User: The target is the type 1 pili tip component from unclassified Gammaproteobacteria.

Target sequence: MSRISALLNLWQDTAAKESSVCEYTLPLPVTDLARISALSTMYPGRTKEQIIVDLLSVALSDLEEVMPYIPGPGIISRDEFGDPIFEDVGPTPRFEAEAKKYLEQYRREIN

Starting nanobody, numbered sequentially: QVQLQQSGGGLVQAGGSLRLSCAASGRTFDIYTTGWFRQAPGKEREFVGGIEFDIGLPTYADSVRGRFTISRDDAKATVYLQMNSLKPEDTAVYYCATNTSIFPRFNRRRLTIWGQGTQVTVSS

Predicted starting complex, target first:
């Protein structure tokens, strides 16, 4: 099941969940805004803003999954079954470190 | 600093239902995903399904889609696996797993915190 397919099911059956938010103003192409608005009409348990947030979250998750894991020479741990977990020398550790820095910054800025 | 405690499981007849629980303790606000895995004797561990914290998005392996449901109770820091229409091939040890990364990952390589395992046995 793709994340997008799961998202359509989520919008059909549930109300949106709250999370920590920091407001950001973003101009959107008119055609994208029209599509988002149509979706909010088709799925009345979601506002236009909630649909944008959900789509962005899915897109970021999919982006993060395509970042390559590149196993390095060092074993950093073993899983519960004893299989080695190697150091990742690809782009993911830097991305995670940067994202964590901004998360800490934004948490400090929220009332 | 996060520990996972599993509960539920047991023996059930085919067609029956069970509900597994995965309760987190410690620094639970650092948890962004919880995944469910299962391992039958002599087989590789397989992904069953998982839930992403930010928007509460559940995903499922094809073999359980439509029969299993994942939900989360944030107040109790607990994730549930509701298993319906159980089949003998669902017999396995079930594990929940998480990490403290902000990334919703269900890759076994990235999940570093595991529950103790819960046996589920489905008789014909």
């Amino acid at each position: 099941m793709s994340r997008i397919s799961a998202l359509l099911n989520l919008w059909q059956d549930t109300a949106a969940k709250e999370s920590s938010v920091c407001e950001y103003t973003l101009p959107l192409p008119v055609t994208d805004l029209a599509r988002i608005s149509a979706l909010s009409t088709m799925y009345p348990g979601r506002t236009k803003e909630q649909i944008i947030v959900d789509l962005l979250s899915v897109a970021l998750s999919d982006l993060e999954e395509v970042m390559p894991y590149i196993p390095g020479p060092g074993i950093i741990s073993r899983d519960e079954f004893g299989d080695p977990i190697f150091e990742d020398v690809g782009p993911t550790p830097r991305f995670e470190a940067e994202a964590k820095k901004y998360l800490e910054q934004y948490r400090r800025e929220i009332n | 600093q996060v520990q996972l405690q599993q509960s539920g499981g047991g023996l059930v007849q085919a067609g029956g239902s069970l509900r597994l629980s995965c309760a987190a303790s410690g620094r639970t606000f650092d948890i962004y995903t919880t995944g469910w895995f299962r391992q039958a004797p002599g087989k590789e561990r397989e992904f069953v399904g998982g839930i992403e914290f930010d928007i509460g998005l559940p995903t499922y392996a094809d073999s359980v889609r439509g029969r299993f449901t994942i939900s989360r109770d944030d107040a109790k820091a607990t994730v549930y696996l509701q298993m319906n229409s159980l089949k003998p091939e669902d017999t396995a040890v079930y594990y929940c797993a998480t990490n403290t990364s902000i990334f919703p990952r269900f890759n076994r390589r990235r999940l570093t915190i595991w529950g103790q395992g819960t046996q589920v046995t489905v008789s014909s």

Every structure and every shift in binding here is predicted, not measured.

Is binding preserved, improved or reduced following I55F+R110N?

Model: Reduced, by prediction. In the starting design, the binder's I55 packs against target D54 and S57, and its R110 forms salt bridges with target D88 and E96. The variant has no reliable pose, but added bulk or lost charge could be responsible.

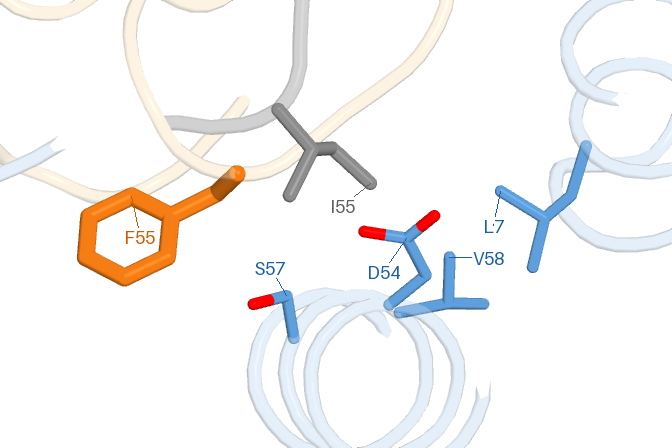
I55F is overlaid on the earlier pose near target D54 and S57, with the old side chain gray, the new one orange and target residues blue. Each close-up shows one of several predicted models, with close polar atoms joined by dashes; the text counts only contacts that most of the models share.

User: E52L+I55L+L57I: keep or toss?

Model: Toss; predicted binding worsens sharply. Leucine cannot reproduce binder E52's salt bridge to target R3 or its hydrogen bond to S61. Binder L57, which rests on target R3, A6, L7 and L10, also changes shape. With no dependable pose, the causes stay unclear.

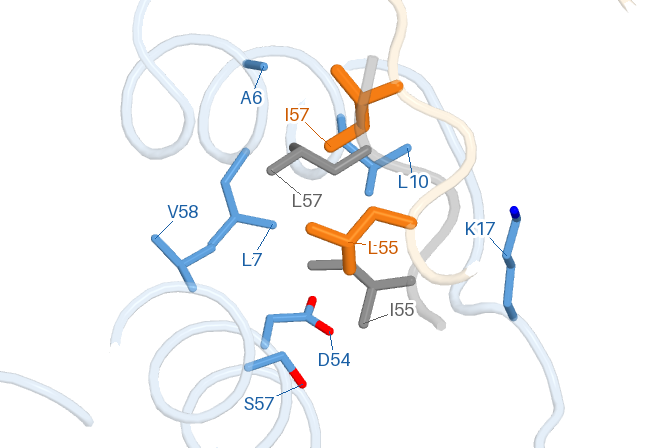
L57I and I55L appear with target A6, L7, L10, D54 and S57.

User: Would G56E+R108T+R110T bind more weakly than the best design so far, or more strongly?

Model: More weakly, the prediction says. Binder G56 and R108 only graze the target, but R110's salt bridges are again given up. The placement is uncertain, though shedding positive charge near an acidic surface plausibly hurts.

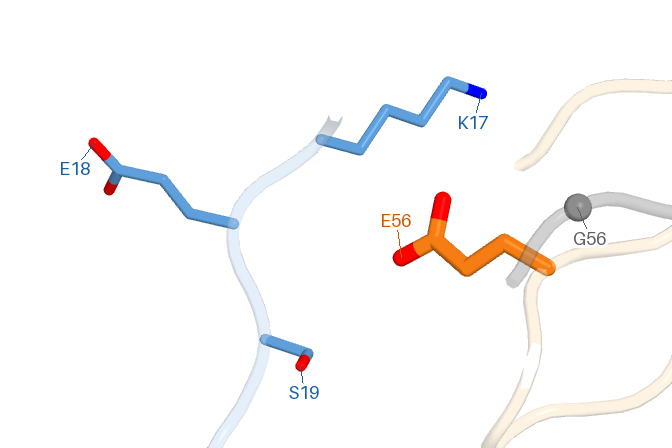
G56E is shown with target K17, E18 and S19.

User: If Y32F+G56D+L57D were made, would it lose grip?

Model: Yes, its predicted grip loosens greatly, and no clear pose emerges. Binder Y32 loses the hydroxyl suited to its hydrogen bond with target R107, while two aspartates arrive near target L10. Charge beside that nonpolar patch may be costly.

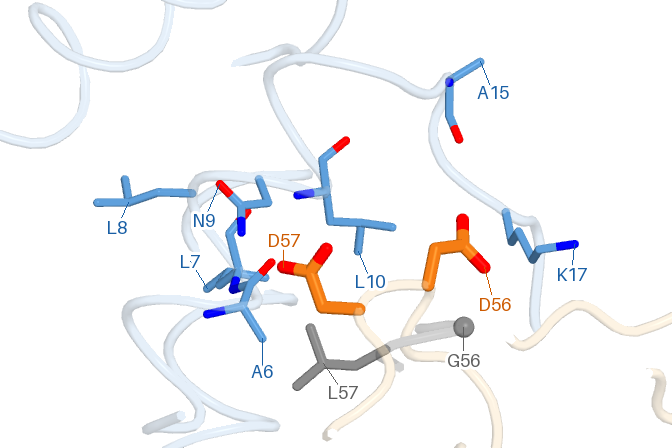
L57D and G56D are overlaid on the earlier pose near target A6, L7 and L10.

User: How does binding respond to Y32W+F103R?

Model: It is predicted to fall. Binder F103 lies against target E64, F95, E96 and A99, and arginine may suit that partly greasy site poorly. Tryptophan could also disturb the bond to target R107. The modelled complex is too uncertain to tell.

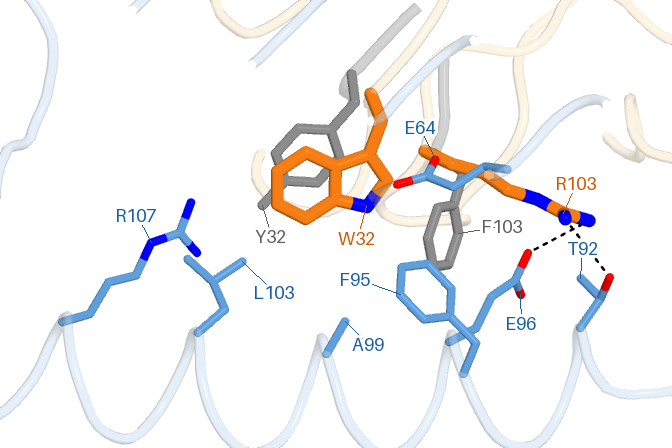
F103R and Y32W appear with target E64, F95, E96 and R107.

User: Keep or toss I55Y+L57K+R109G?

Model: Toss; computed binding is far worse, with no trustworthy pose. The binder gains bulk at 55, puts a charge at 57 and loses the R109 side chain that leans on target Y69. Any of these could contribute.

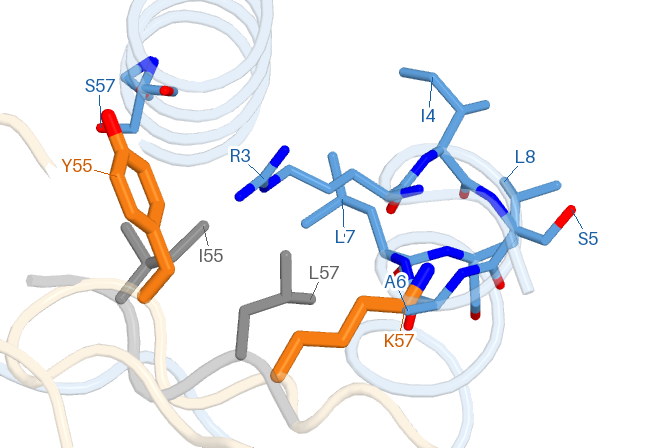
I55Y and L57K are overlaid on the earlier pose near target A6, L7 and S57.

User: Is I55R+L57V weaker or stronger?

Model: Much weaker, by prediction. Arginine might seem a match for target D54, but no convincing arrangement supports that. Valine is shorter than leucine and may fall short of target L7 and L10.

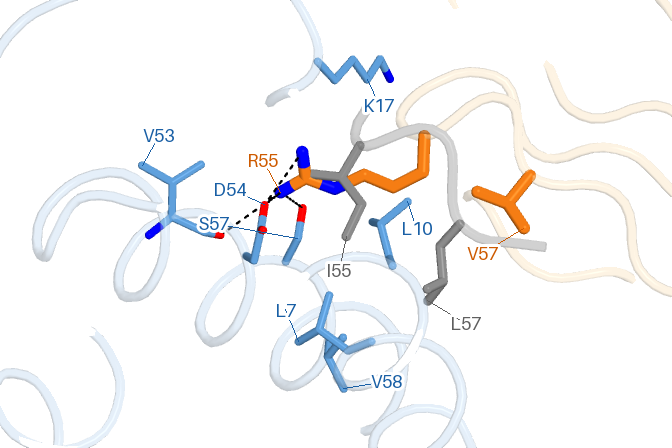
I55R and L57V appear with target L7, L10, D54 and S57.

User: Would G56L+T59I+F103Y cost the binder grip?

Model: Yes, the modelled grip loosens. Binder G56 and T59 only brush target L10 and A6, so larger residues might crowd them, and tyrosine adds a hydroxyl near target F95. Without a settled pose, these remain guesses.

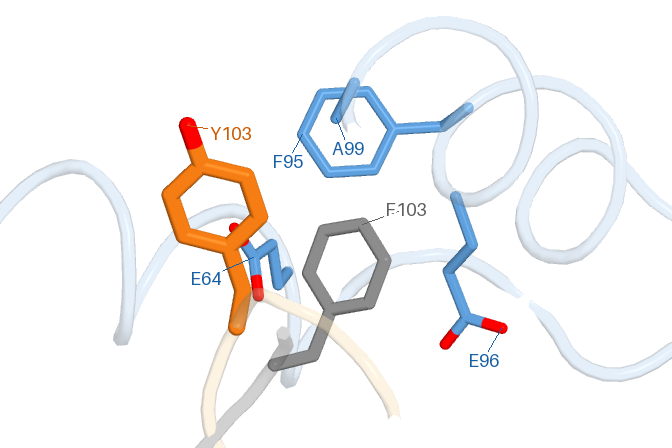
F103Y is shown with target E64, F95, E96 and A99.

User: What does F103N+R108Y do to binding?

Model: It reduces predicted binding. Small, polar asparagine would probably cover target F95 and A99 poorly, and the binder loses a positive charge near target D79. The variant cannot be placed with confidence.

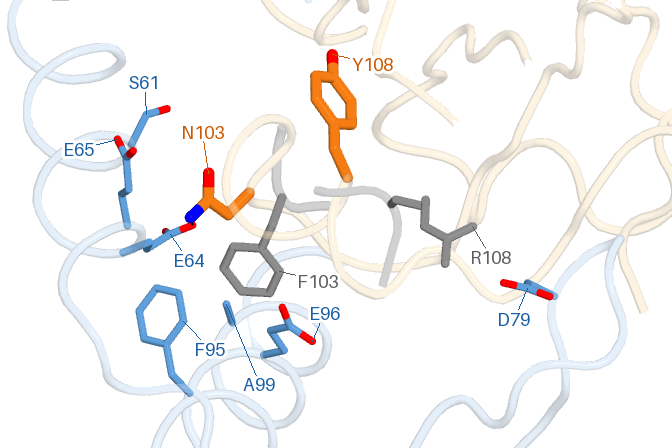
F103N and R108Y appear with target D79, F95 and A99.

User: L57T+F103Y: keep or toss?

Model: Toss; predicted binding drops steeply and the pose is unresolved. F103Y does less harm with its earlier companions, which points tentatively to threonine serving poorly against target L7 and L10.

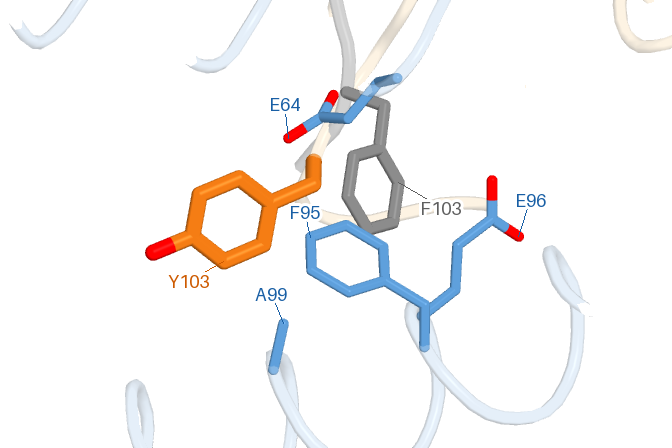
F103Y appears beside target E64, F95, E96 and A99.

User: Would Y32N+E52G+L57S be weaker or stronger?

Model: Weaker, most likely, with no firm predicted pose. All three side chains shrink, probably giving up contacts with target R107, R3 and the nonpolar patch. The contacts don't explain why this loss is milder than the earlier ones involving binder L57.

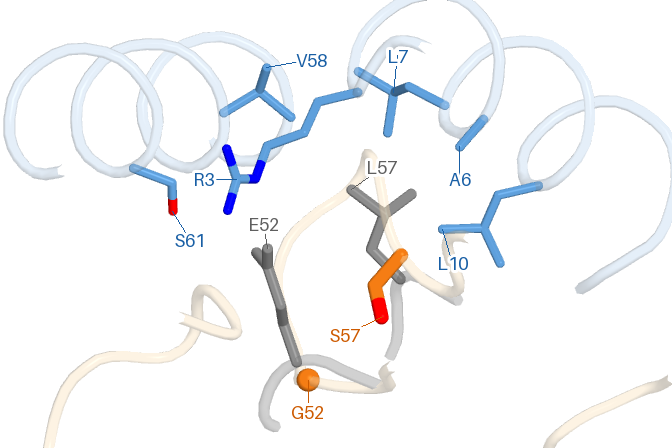
L57S and E52G are overlaid on the earlier pose near target R3, L7, L10 and S61.

User: Would F29L+N99S+F103L lose grip?

Model: No, its predicted grip tightens, making it the best design so far. Binder L103 still packs on target E64, F95 and E96, though not A99. Position 29 goes from grazing target R107 to a backbone hydrogen bond with it, while 99 makes no lasting contact before or after.

Elsewhere, binder S101 bonds to target E96, P104 meets target S61, and Y32 meets target L103. A smaller nonpolar residue at binder 103 may let CDR3 settle, but no change is tested alone.

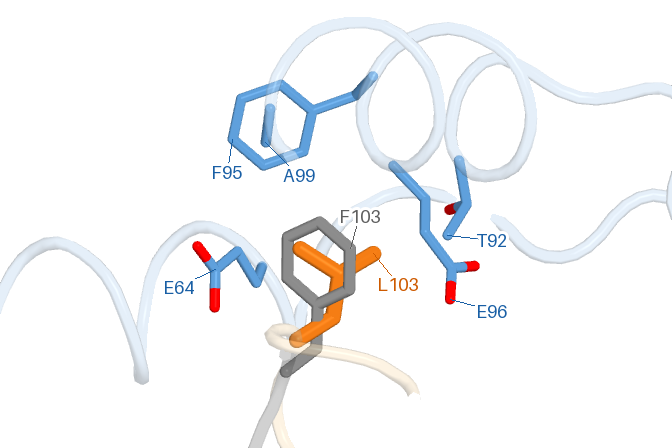
F103L is shown with target E64, F95, E96 and A99.

User: Is binding preserved, improved or reduced after adding P104R+R105P?

Model: Improved, by prediction, so both changes carry forward. Binder 104 trades packing on target S61 for a hydrogen bond to target S57 and a backbone bond to E64. Binder R105 has no stable contact by this stage, and proline there just brushes target R3, E64 and E65. The new bonds may outweigh losing the L29 bond and Y32 packing.

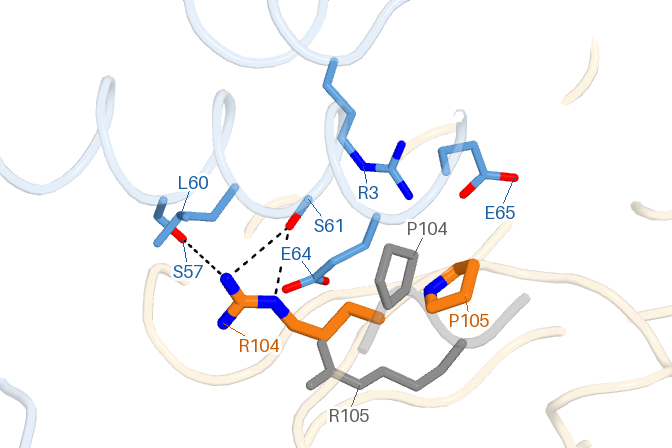
P104R and R105P appear with target S57, S61, E64 and E65.

User: L57F+P105G: keep or toss?

Model: Toss; modelled binding worsens. Binder F57 keeps target A6, L7 and L10 and exchanges R3 for V58, while G105 only skims E65. Binder I102 and R104 gain contacts, but E44 leaves target F81, F53 loses its backbone bond to K17, and I55 leaves D54. The ring may shift CDR2, or glycine may slacken CDR3.

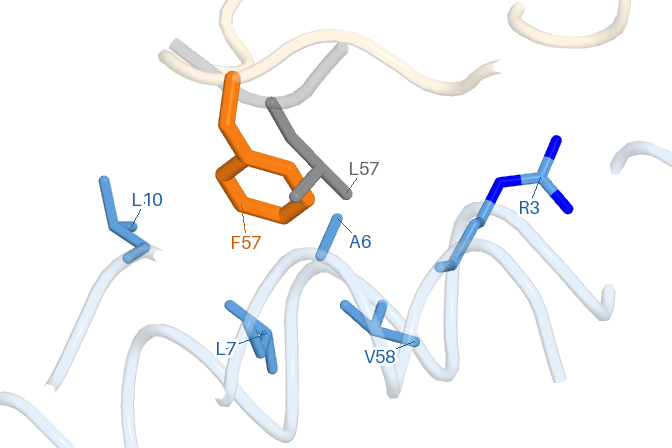
L57F is shown with target R3, A6, L7, L10 and V58.

User: Does S101Y+F106N come out weaker or stronger?

Model: Far weaker in the prediction, which finds no credible pose. Binder S101 hydrogen-bonds to target E96, where tyrosine may be too large. Binder F106 hardly meets target R3 and E65, but might support the loop's shape.

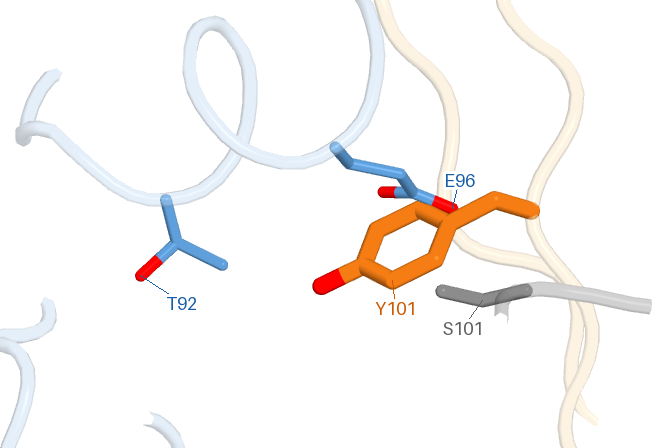
S101Y is overlaid on the earlier pose near target T92 and E96.

User: Would P105T+R108L+R109S loosen the grip?

Model: No, predicted grip stays about the same, and the changes are not kept. The binder loses R108's salt bridge to target E80, R109's packing on Y69 and I85, and E44's contact with F81. In apparent compensation, T105 hydrogen-bonds to target E65, I102 packs on E96, and the L29 and Y32 contacts return.

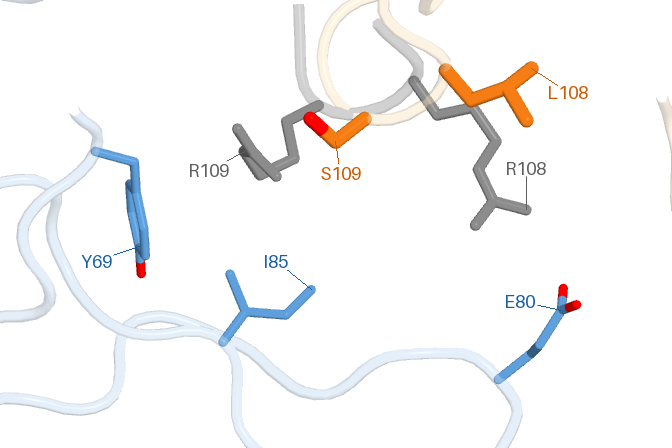
R109S and R108L appear with target Y69, E80 and I85.

User: What happens to binding with Y32F+T33I?

Model: It is predicted to improve, and both changes stay. Binder 32 gives up its hydrogen bond to target R107 and packs on target L103, a natural partner for phenylalanine. R107 instead takes a salt bridge from binder D30 and a backbone bond from L29. Binder 33 has no persistent target contact either way, so any effect is probably indirect. Y32F also appears in an earlier losing step, so its companions seem to matter.

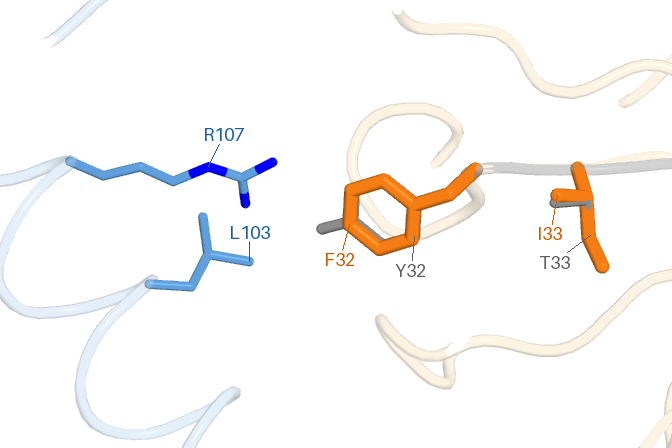
Y32F and T33I appear with target L103 and R107.

User: Which design is best overall, and what does this target want?

Model: The best carries F29L+Y32F+T33I+N99S+F103L+P104R+R105P. It is predicted to bind far better than the start, with moderate confidence in its interface.

Final sequence: QVQLQQSGGGLVQAGGSLRLSCAASGRTLDIFITGWFRQAPGKEREFVGGIEFDIGLPTYADSVRGRFTISRDDAKATVYLQMNSLKPEDTAVYYCATSTSILRPFNRRRLTIWGQGTQVTVSS

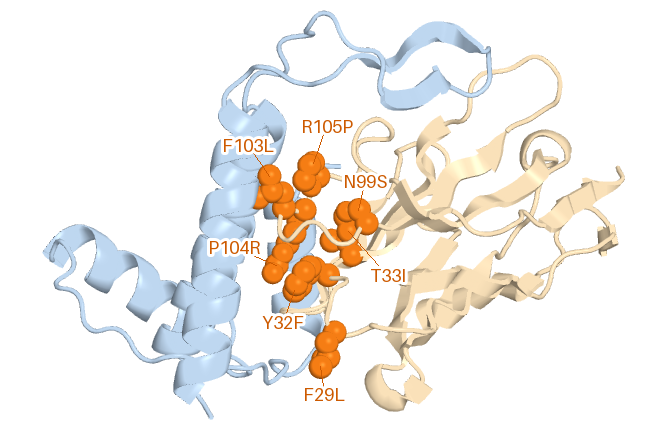
The final complex shows the target in pale blue and the binder in pale orange, with side chains that differ from the start as orange spheres.

The predictions favor nonpolar binder residues on the target's helices: leucine at 57 against A6, L7 and L10, isoleucine at 55 against D54 and S57, leucine at 103 against F95, and F32 and I102 against target L103. Around these, they favor a small hydrogen-bonding residue at binder 101 for target E96, arginine at 104 followed by proline near target E64 and E65, and the salt bridges from binder D30 to target R107 and D74 to K17. The arginines at 108 and 109 appear replaceable when other contacts compensate.

The predictions disfavor replacing binder I55, L57, E52 or R110, enlarging G56 or S101, and putting polar residues at binder 103. Every step combines changes, so each single-position preference remains an inference.